# Nanobody variants against maestro heat-like repeat-containing protein family member 7

The target is maestro heat-like repeat-containing protein family member 7, isoform X1, from Dromaius novaehollandiae.

Target sequence, possibly a single domain: MLGTKDQQLQKQVRSSLLPLLFHMEDESCSVRQASREALLRAANFLKWKQLRQLVETAQTWRIGECLLVRARRAEEYLHQSLTYLESPQESLREAAVRFTGLVGQHLRGRSKEKLEDICTALQGLQEDSSPSVCCLATQTILLLRAPGKMTPSPGTTEGLCYRLRRAWERWHCPLRGDCVCCWSSAAS

Starting nanobody, numbered sequentially along the chain: DVQLVESGGGLVQPGGSLRLSCAASAATVSTAQMGWFRQAPGKEREFIGAITGKSGKAWYAISEKGRFTISRDNSKNTLYLQMNSLRPEDTAVYYCAKARGWNFSPDDRFFYWGQGTLVTVSS

Structure prediction before any mutation:
């Protein structure tokens, strides 16, 4: 550990983790591979065993959870996510919606104000040109506003789709009636 | 109940090729991340690669050098592992795995596992 210069390098590496995670979903194969390799090198530099293991198996959702273990960085990560919610790449917007939802889940019961700020940001994506992004944003808002702890799973997909359909009856979602997440034949 | 059944294992000569299949029931192969793992005798289970849900992007273990290709056929609800240039050290039981989540609920922890199919690479 090399004093102040080493601390500054660790800070820079930590601030790159979320952008690298998002670019694991980049449309470019070369960018995806480079981002994963960079994220792996960052995990090794930080001596972060759990993160390294998750990067090796490409468990991007679990990587996101891992980054949020220390609550003090949730606001920094949310700020970074705002840029990616407006990305021209559909896959990066989807990744940002997912991670923003993770931040929202992390903040449930801790900050009602910040949770509402997250839901407001996601509402702009309910009219996104991509049906996938629109559906994901809508689903995420419903999960964050649910009165209890609710985690979608194959076994609860139909209940979530019912609530999404009722929400869509009040909103003009292009996925109404043909939403892939609701109409997927994920047999339980 | 989600069920995953691997097939296509067997005896193959070094340098040969083999395609493994993983047929899914009670779940679709496109709804969540799916992956291939292997376990050689006396070793820990090893990640080979994974394919993401809707987008279908493939990820491989860092140590893999392009000999293995993961693909899927949604019409047959089947995941594949194409293995080329096989070597004796590839001898292992190969497992298919699926994350619990679905396209818009992205719990990508590998939760469902098949029983495995044995691949033996030997002259």
């Amino acid at each position: 550990m090399l004093g102040t210069k080493d601390q500054q390098l660790q800070k820079q590496v930590r601030s790159s983790l979320l952008p690298l995670l998002f670019h694991m979903e980049d449309e470019s194969c070369s960018v995806r591979q480079a981002s994963r390799e960079a994220l792996l090198r960052a995990a090794n530099f930080l001596k972060w065993k759990q993160l390294r293991q998750l990067v090796e198996t490409a468990q991007t959702w679990r990587i996101g959870e891992c980054l949020l273990v220390r609550a003090r960085r949730a606001e920094e990560y949310l700020h970074q996510s705002l840029t990616y919610l407006e990305s021209p790449q559909e896959s990066l917007r989807e990744a940002a919606v997912r991670f923003t939802g993770l931040v929202g889940q992390h903040l449930r019961g801790r900050s009602k104000e910040k949770l509402e700020d997250i839901c407001t940001a996601l509402q702009g994506l309910q009219e996104d040109s991509s049906p996938s992004v629109c559906c994901l944003a809508t689903q995420t808002i419903l999960l964050l506003r649910a009165p209890g702890k609710m985690t979608p799973s194959p076994g609860t997909t139909e209940g979530l789709c019912y609530r999404l359909r009722r929400a869509w009856e009040r909103w003009h979602c292009p996925l109404r009636g043909d939403c892939v997440c609701c109409w997927s034949s994920a047999a339980s | 109940d989600v069920q995953l059944v691997e097939s296509g294992g067997g005896l193959v000569q070094p340098g040969g090729s083999l395609r493994l299949s993983c047929a899914a029931s009670a779940a679709t192969v496109s709804t969540a991340q799916m992956g291939w793992f292997r376990q050689a005798p006396g070793k820990e289970r090893e990640f080979i690669g994974a394919i993401t849900g809707k987008s279908g992007k493939a990820w491989y273990a860092i140590s893999e050098k392009g000999r293995f290709t993961i693909s899927r056929d949604n019409s047959k609800n089947t995941l594949y592992l194409q293995m080329n240039s096989l070597r004796p050290e590839d001898t292992a039981v190969y497992y298919c795995a699926k994350a619990r989540g679905w396209n818009f609920s992205p719990d990508d922890r590998f939760f469902y596992w098949g029983q495995g199919t044995l691949v033996t690479v030997s002259s």

All structures and outcomes here are computed predictions, and none has been tested experimentally.

1. The first step mutates Trp102 to Tyr and Ser105 to Phe in the binder's CDR3. Trp102 has no steady target contact, and Ser105 only grazes target Arg98. For binding, the pair is predicted to be beneficial, and it is kept in the parent, the design on which the next step builds. The pose shifts, with Tyr102 against target Arg165 and Phe105 against target Leu143, Cys161 and Leu164. Covering that nonpolar patch plausibly helps, though neither mutation is tested alone.

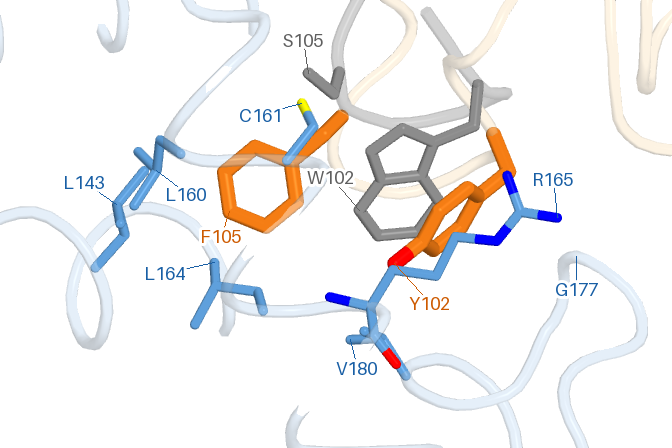
Trp102 to Tyr and Ser105 to Phe near target Leu143, Leu164 and Arg165, with old side chains gray, new ones orange and target residues blue. Dashes in these pictures mark polar contacts in a single prediction; only those that persist from model to model count as bonds in the text.

2. Asp108 in CDR3 becomes Leu. The aspartate rests against target Gln59 and Trp61 and hydrogen-bonds to the target backbone at Thr60, Trp61 and Arg62. Predicted engagement is greatly reduced relative to the parent. No reliable pose emerges. The carboxylate probably caps exposed backbone amides at the start of a target helix, which leucine cannot do.

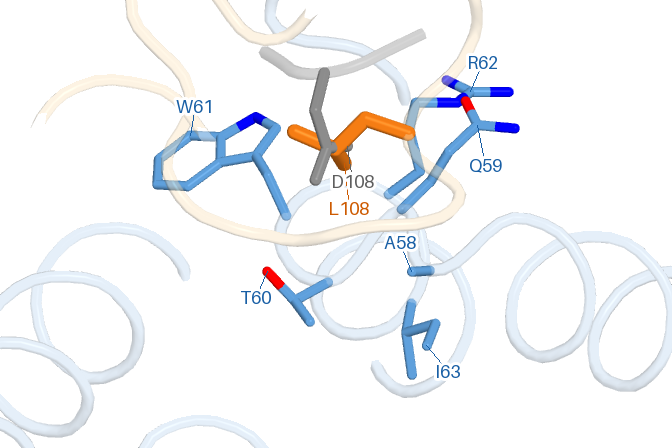
Asp108 to Leu, laid onto the parent's pose, beside target Thr60, Trp61 and Arg62.

3. Consider Trp59 to Tyr in CDR2 with Tyr102 to Asn. Trp59 lies against target Met24, Arg32, Arg36 and Ala58, and Tyr102 against target Arg165. The pair is expected to worsen binding severely. The binder cannot be placed with confidence. A smaller ring may cover the tryptophan's broad site poorly, but Asn102 could also contribute.

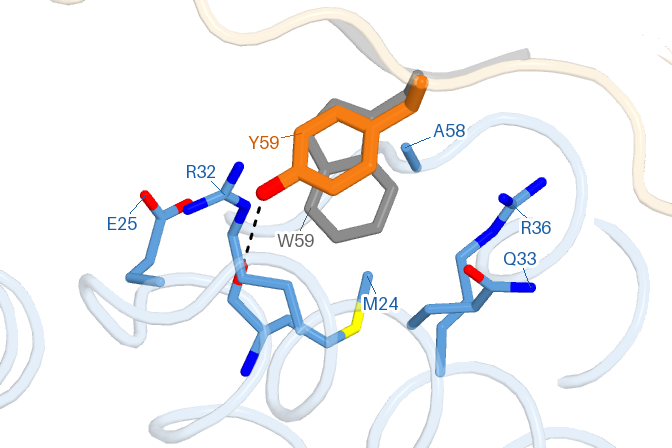
Trp59 to Tyr among target Met24, Arg32, Arg36 and Ala58.

4. This step mutates Asp108 to Tyr and Phe111 to Ile, both in CDR3. Asp108 holds the target backbone from Thr60 to Arg62, while Phe111 makes no lasting target contact. Predicted affinity goes sharply down. The pose is uncertain. Losing the carboxylate is a likely cause, as in step 2.

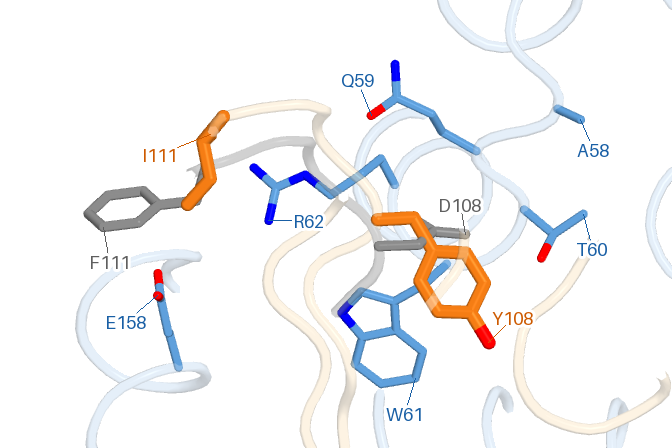
Asp108 to Tyr and Phe111 to Ile, with target Gln59, Trp61 and Arg62.

5. In CDR3, Phe104 becomes Val and Asp108 becomes Arg. Phe104 touches target Gln139, Thr140 and Leu143, and Asp108 sits at the start of the target helix. With these mutations, the modelled binder holds far less tightly. It finds no dependable pose. Arginine should suit backbone amides poorly, and valine's share of the loss is unknown.

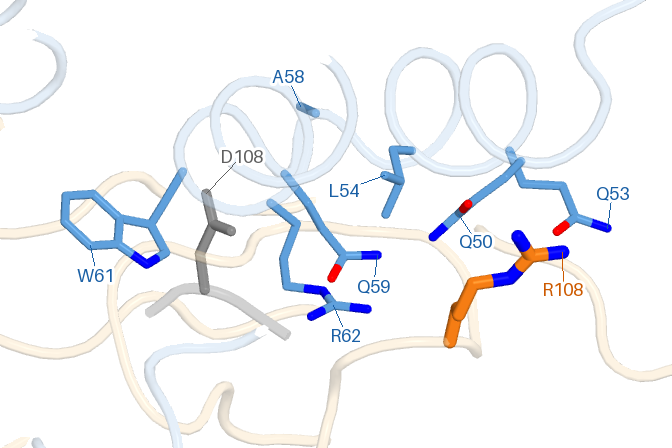
Asp108 to Arg, laid onto the parent's pose, near target Gln59, Trp61 and Arg62.

6. Arg109 in CDR3, which lies against target Arg62, becomes Ser. For binding to the target, the mutation is predicted to be beneficial, and it is carried forward. Ser109 still touches target Arg62 in a shifted pose. Relief of repulsion between neighboring positive charges is the likely reason.

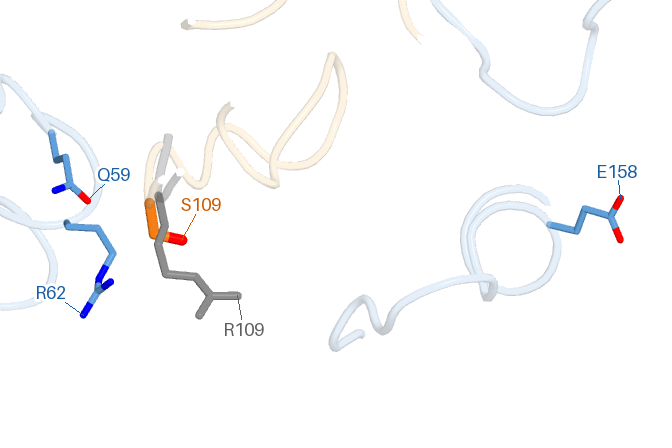
Arg109 to Ser near target Gln59, Arg62 and Glu158.

7. Lys57 to Asn in CDR2 comes with Asn103 to Tyr in CDR3. Lys57 presses against the like-charged target Arg32, and Asn103 touches target Val180. Computed engagement improves, making this variant the parent. The pose shifts, and Asn57 hydrogen-bonds to target Arg32. Tyr103 lies against target Glu94 and Arg98, hydrogen-bonding to the former and, through its backbone, to the latter. Binder Lys54 gains a salt bridge to target Glu90. Both the removed repulsion and the added contacts may help.

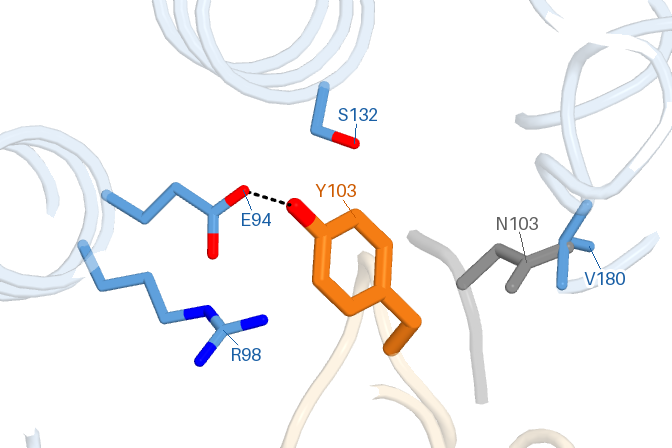
Asn103 to Tyr near target Glu94, Arg98, Ser132 and Val180.

8. Consider Tyr103 to Glu, which replaces the ring lying against target Glu94 and Arg98. It is expected to leave binding about the same, and the parent stays. Glu103 has no stable contact, and binder Lys54 loses its bridge to target Glu90. The tyrosine's contacts thus seem dispensable, which hints that Asn57 matters in step 7.

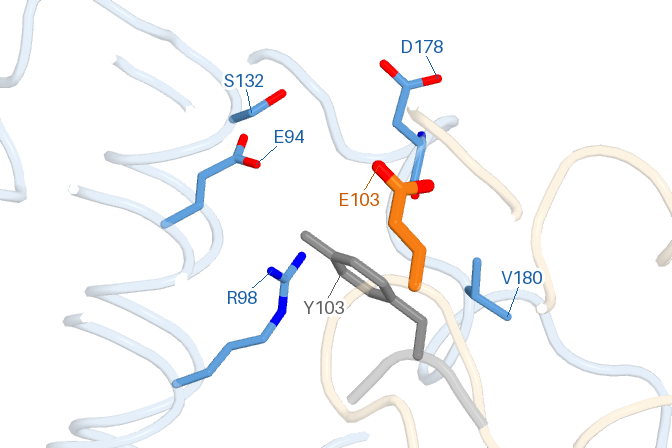
Tyr103 to Glu near target Glu94, Arg98 and Asp178.

9. Tyr103 becomes Phe and Ser109 becomes Gly. In the parent, they hydrogen-bond to target Glu94 and Arg62, respectively. Predicted affinity falls steeply. In a shifted pose, Phe103 moves to target Leu136, Gln139 and Val180, while Gly109 only brushes target Gln59 and Arg62. Binder Pro106 leaves target Arg98, and binder Asp108 loses its hold on target Gln59 and Thr60. A relocated ring or a more flexible loop may be disturbing that anchor.

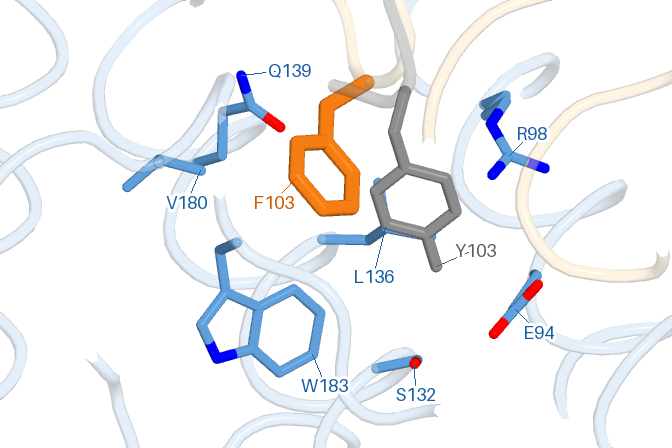
Tyr103 to Phe, with target Glu94, Arg98, Leu136, Gln139 and Val180.

10. This step mutates Pro106 to Val and Ser109 to Glu in CDR3. Pro106 nestles against target Trp61 and Arg98, and Ser109 hydrogen-bonds to target Arg62. With both mutations, the binder is predicted to bind less tightly. Glu109 forms a salt bridge with target Arg62, but Val106 scarcely reaches the proline's partners, and binder Tyr103 loses target Arg98. Losing proline's fit and rigidity may outweigh the new charge pair.

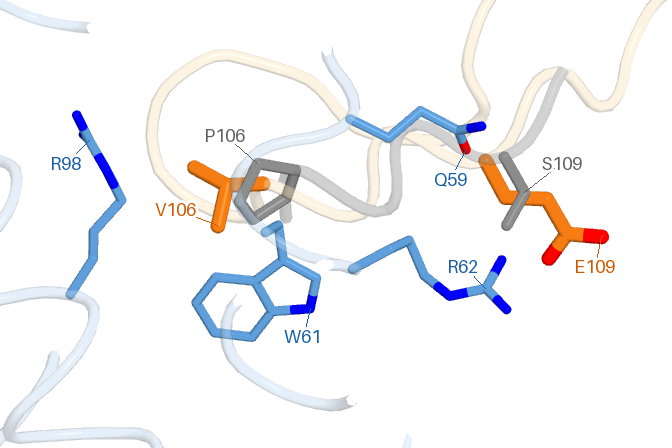
Pro106 to Val and Ser109 to Glu near target Trp61, Arg62 and Arg98.

11. Asn57 to Glu, Phe105 to Thr and Asp108 to His come together. Asn57 bonds to target Arg32, Phe105 touches target Leu143 and Pro152, and Asp108 grips the target backbone. For binding, the combination is predicted to be highly detrimental. No trustworthy pose results. Replacing Asp108 could be enough to explain this, so the other mutations cannot be judged.

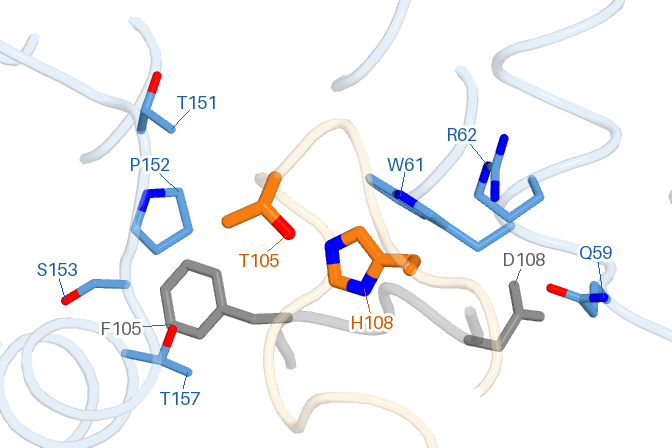
Phe105 to Thr and Asp108 to His, laid onto the parent's pose, near target Trp61, Arg62 and Pro152.

12. Asp108 becomes Glu and Ser109 becomes Asp. The former hydrogen-bonds to the target backbone from Thr60 to Arg62, the latter to target Arg62. Modelled engagement is much reduced relative to the parent. Yet Glu108 keeps those backbone bonds, and binder Asp109 and Asp107 both form salt bridges with target Arg62. The contacts do not explain the loss.

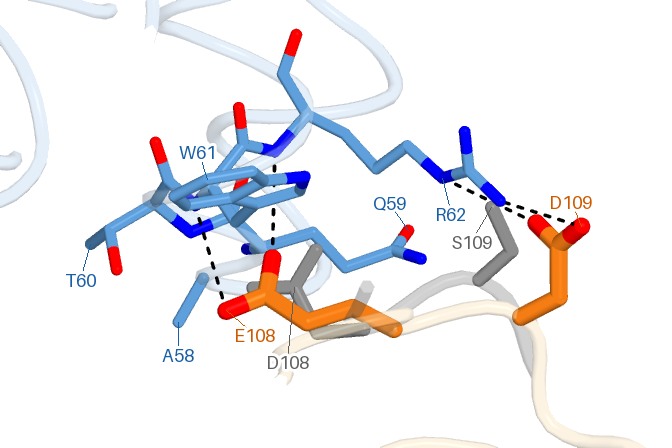
Asp108 to Glu and Ser109 to Asp beside target Thr60, Trp61 and Arg62.

13. Consider Asp108 to Glu alone, which lengthens the side chain holding that same target backbone. It is expected to worsen binding greatly. Glu108 still bonds to target Thr60 and Trp61 but no longer to the backbone of target Arg62. Since step 12 fares badly even with that bond, the extra methylene may impose strain that the contacts do not show.

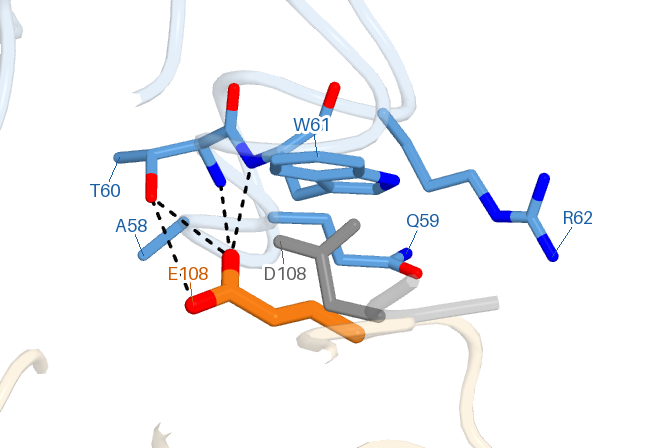
Asp108 to Glu beside target Gln59, Thr60, Trp61 and Arg62.

14. Lys54 to Arg in CDR2 accompanies Tyr103 to Asp. Lys54 forms salt bridges with target Glu90 and Glu94 and hydrogen-bonds to target Ser132, while Tyr103 contacts target Glu94 and Arg98. Predicted affinity is roughly flat, and the parent stays. The pose shifts, Arg54 keeps target Glu94 and Ser132, and Asp103 only skims target Arg98. Arginine probably substitutes by preserving the charge, and position 103 again tolerates an acid.

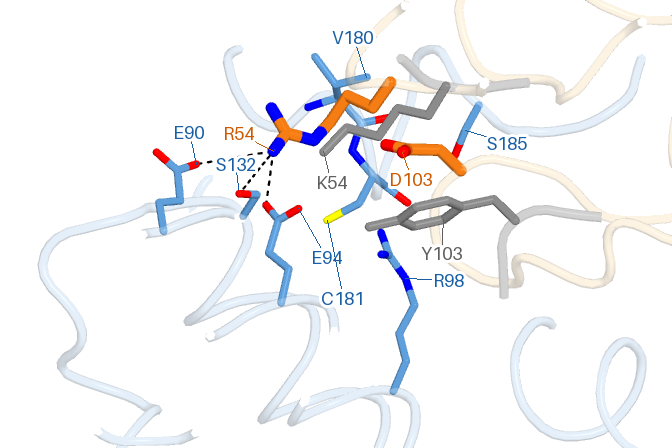
Lys54 to Arg and Tyr103 to Asp near target Glu90, Glu94, Arg98 and Ser132.

15. Ala26 to Thr in CDR1 joins Tyr102 to Gly and Phe104 to Tyr. Ala26 has no steady contact, Tyr102 touches target Val180, and Phe104 lies against target Cys135, Leu136 and Gln139. With these mutations, the binder is predicted to bind more tightly, and all are kept. Thr26 gains no steady contact, and Gly102 just brushes target Asp178. Tyr104 retains the old partners, adds target Trp168, Leu175 and Asp178, and hydrogen-bonds to the backbone of target Pro174. Its hydroxyl and the room left by glycine may both help, but neither is isolated.

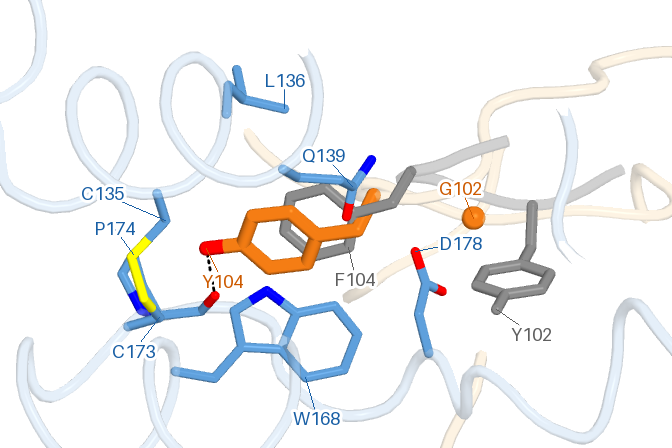
Phe104 to Tyr and Tyr102 to Gly near target Leu136, Trp168, Pro174 and Asp178.

The step 15 design is the best overall, with far better predicted binding than the start. It carries Ala26 to Thr, Lys57 to Asn, Trp102 to Gly, Asn103 to Tyr, Phe104 to Tyr, Ser105 to Phe and Arg109 to Ser.

Final sequence: DVQLVESGGGLVQPGGSLRLSCAASTATVSTAQMGWFRQAPGKEREFIGAITGKSGNAWYAISEKGRFTISRDNSKNTLYLQMNSLRPEDTAVYYCAKARGGYYFPDDSFFYWGQGTLVTVSS

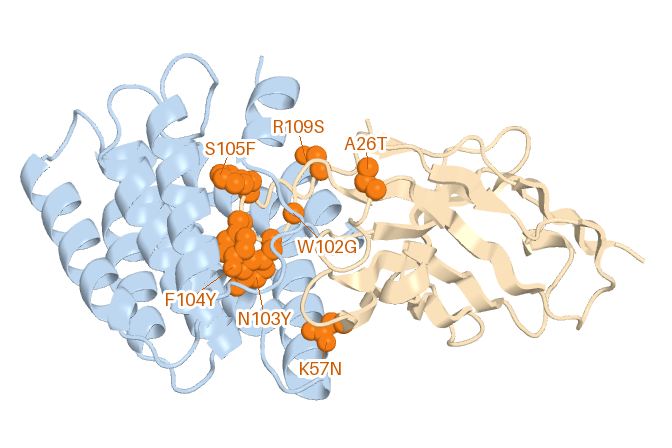
The final complex, with the target pale blue, the binder pale orange and side chains that differ from the start as orange spheres.

Most clearly, the predictions favor a binder with Asp108 against the target backbone from Thr60 to Arg62. Every variant replacing it fares far worse, even with glutamate. On evidence from combined mutations, they also favor Trp59 against target Met24, Arg32 and Arg36, Pro106 against target Trp61 and Arg98, and aromatic Tyr104 and Phe105 on the largely nonpolar surface around target Trp168. Binder Gln33, Phe47, Tyr60, Ile62 and Phe110 make further contacts but are untested.

Among the binder's polar positions, the predictions favor a positive side chain at 54 facing target Glu90 and Glu94, and neutral hydrogen-bonding ones at 57 and 109 facing target Arg32 and Arg62. Position 103 accepts Tyr, Glu or Asp. They argue against placing positive charges beside those target arginines, pairing Phe103 with Gly109, and trading the fit of CDR3 for extra salt bridges.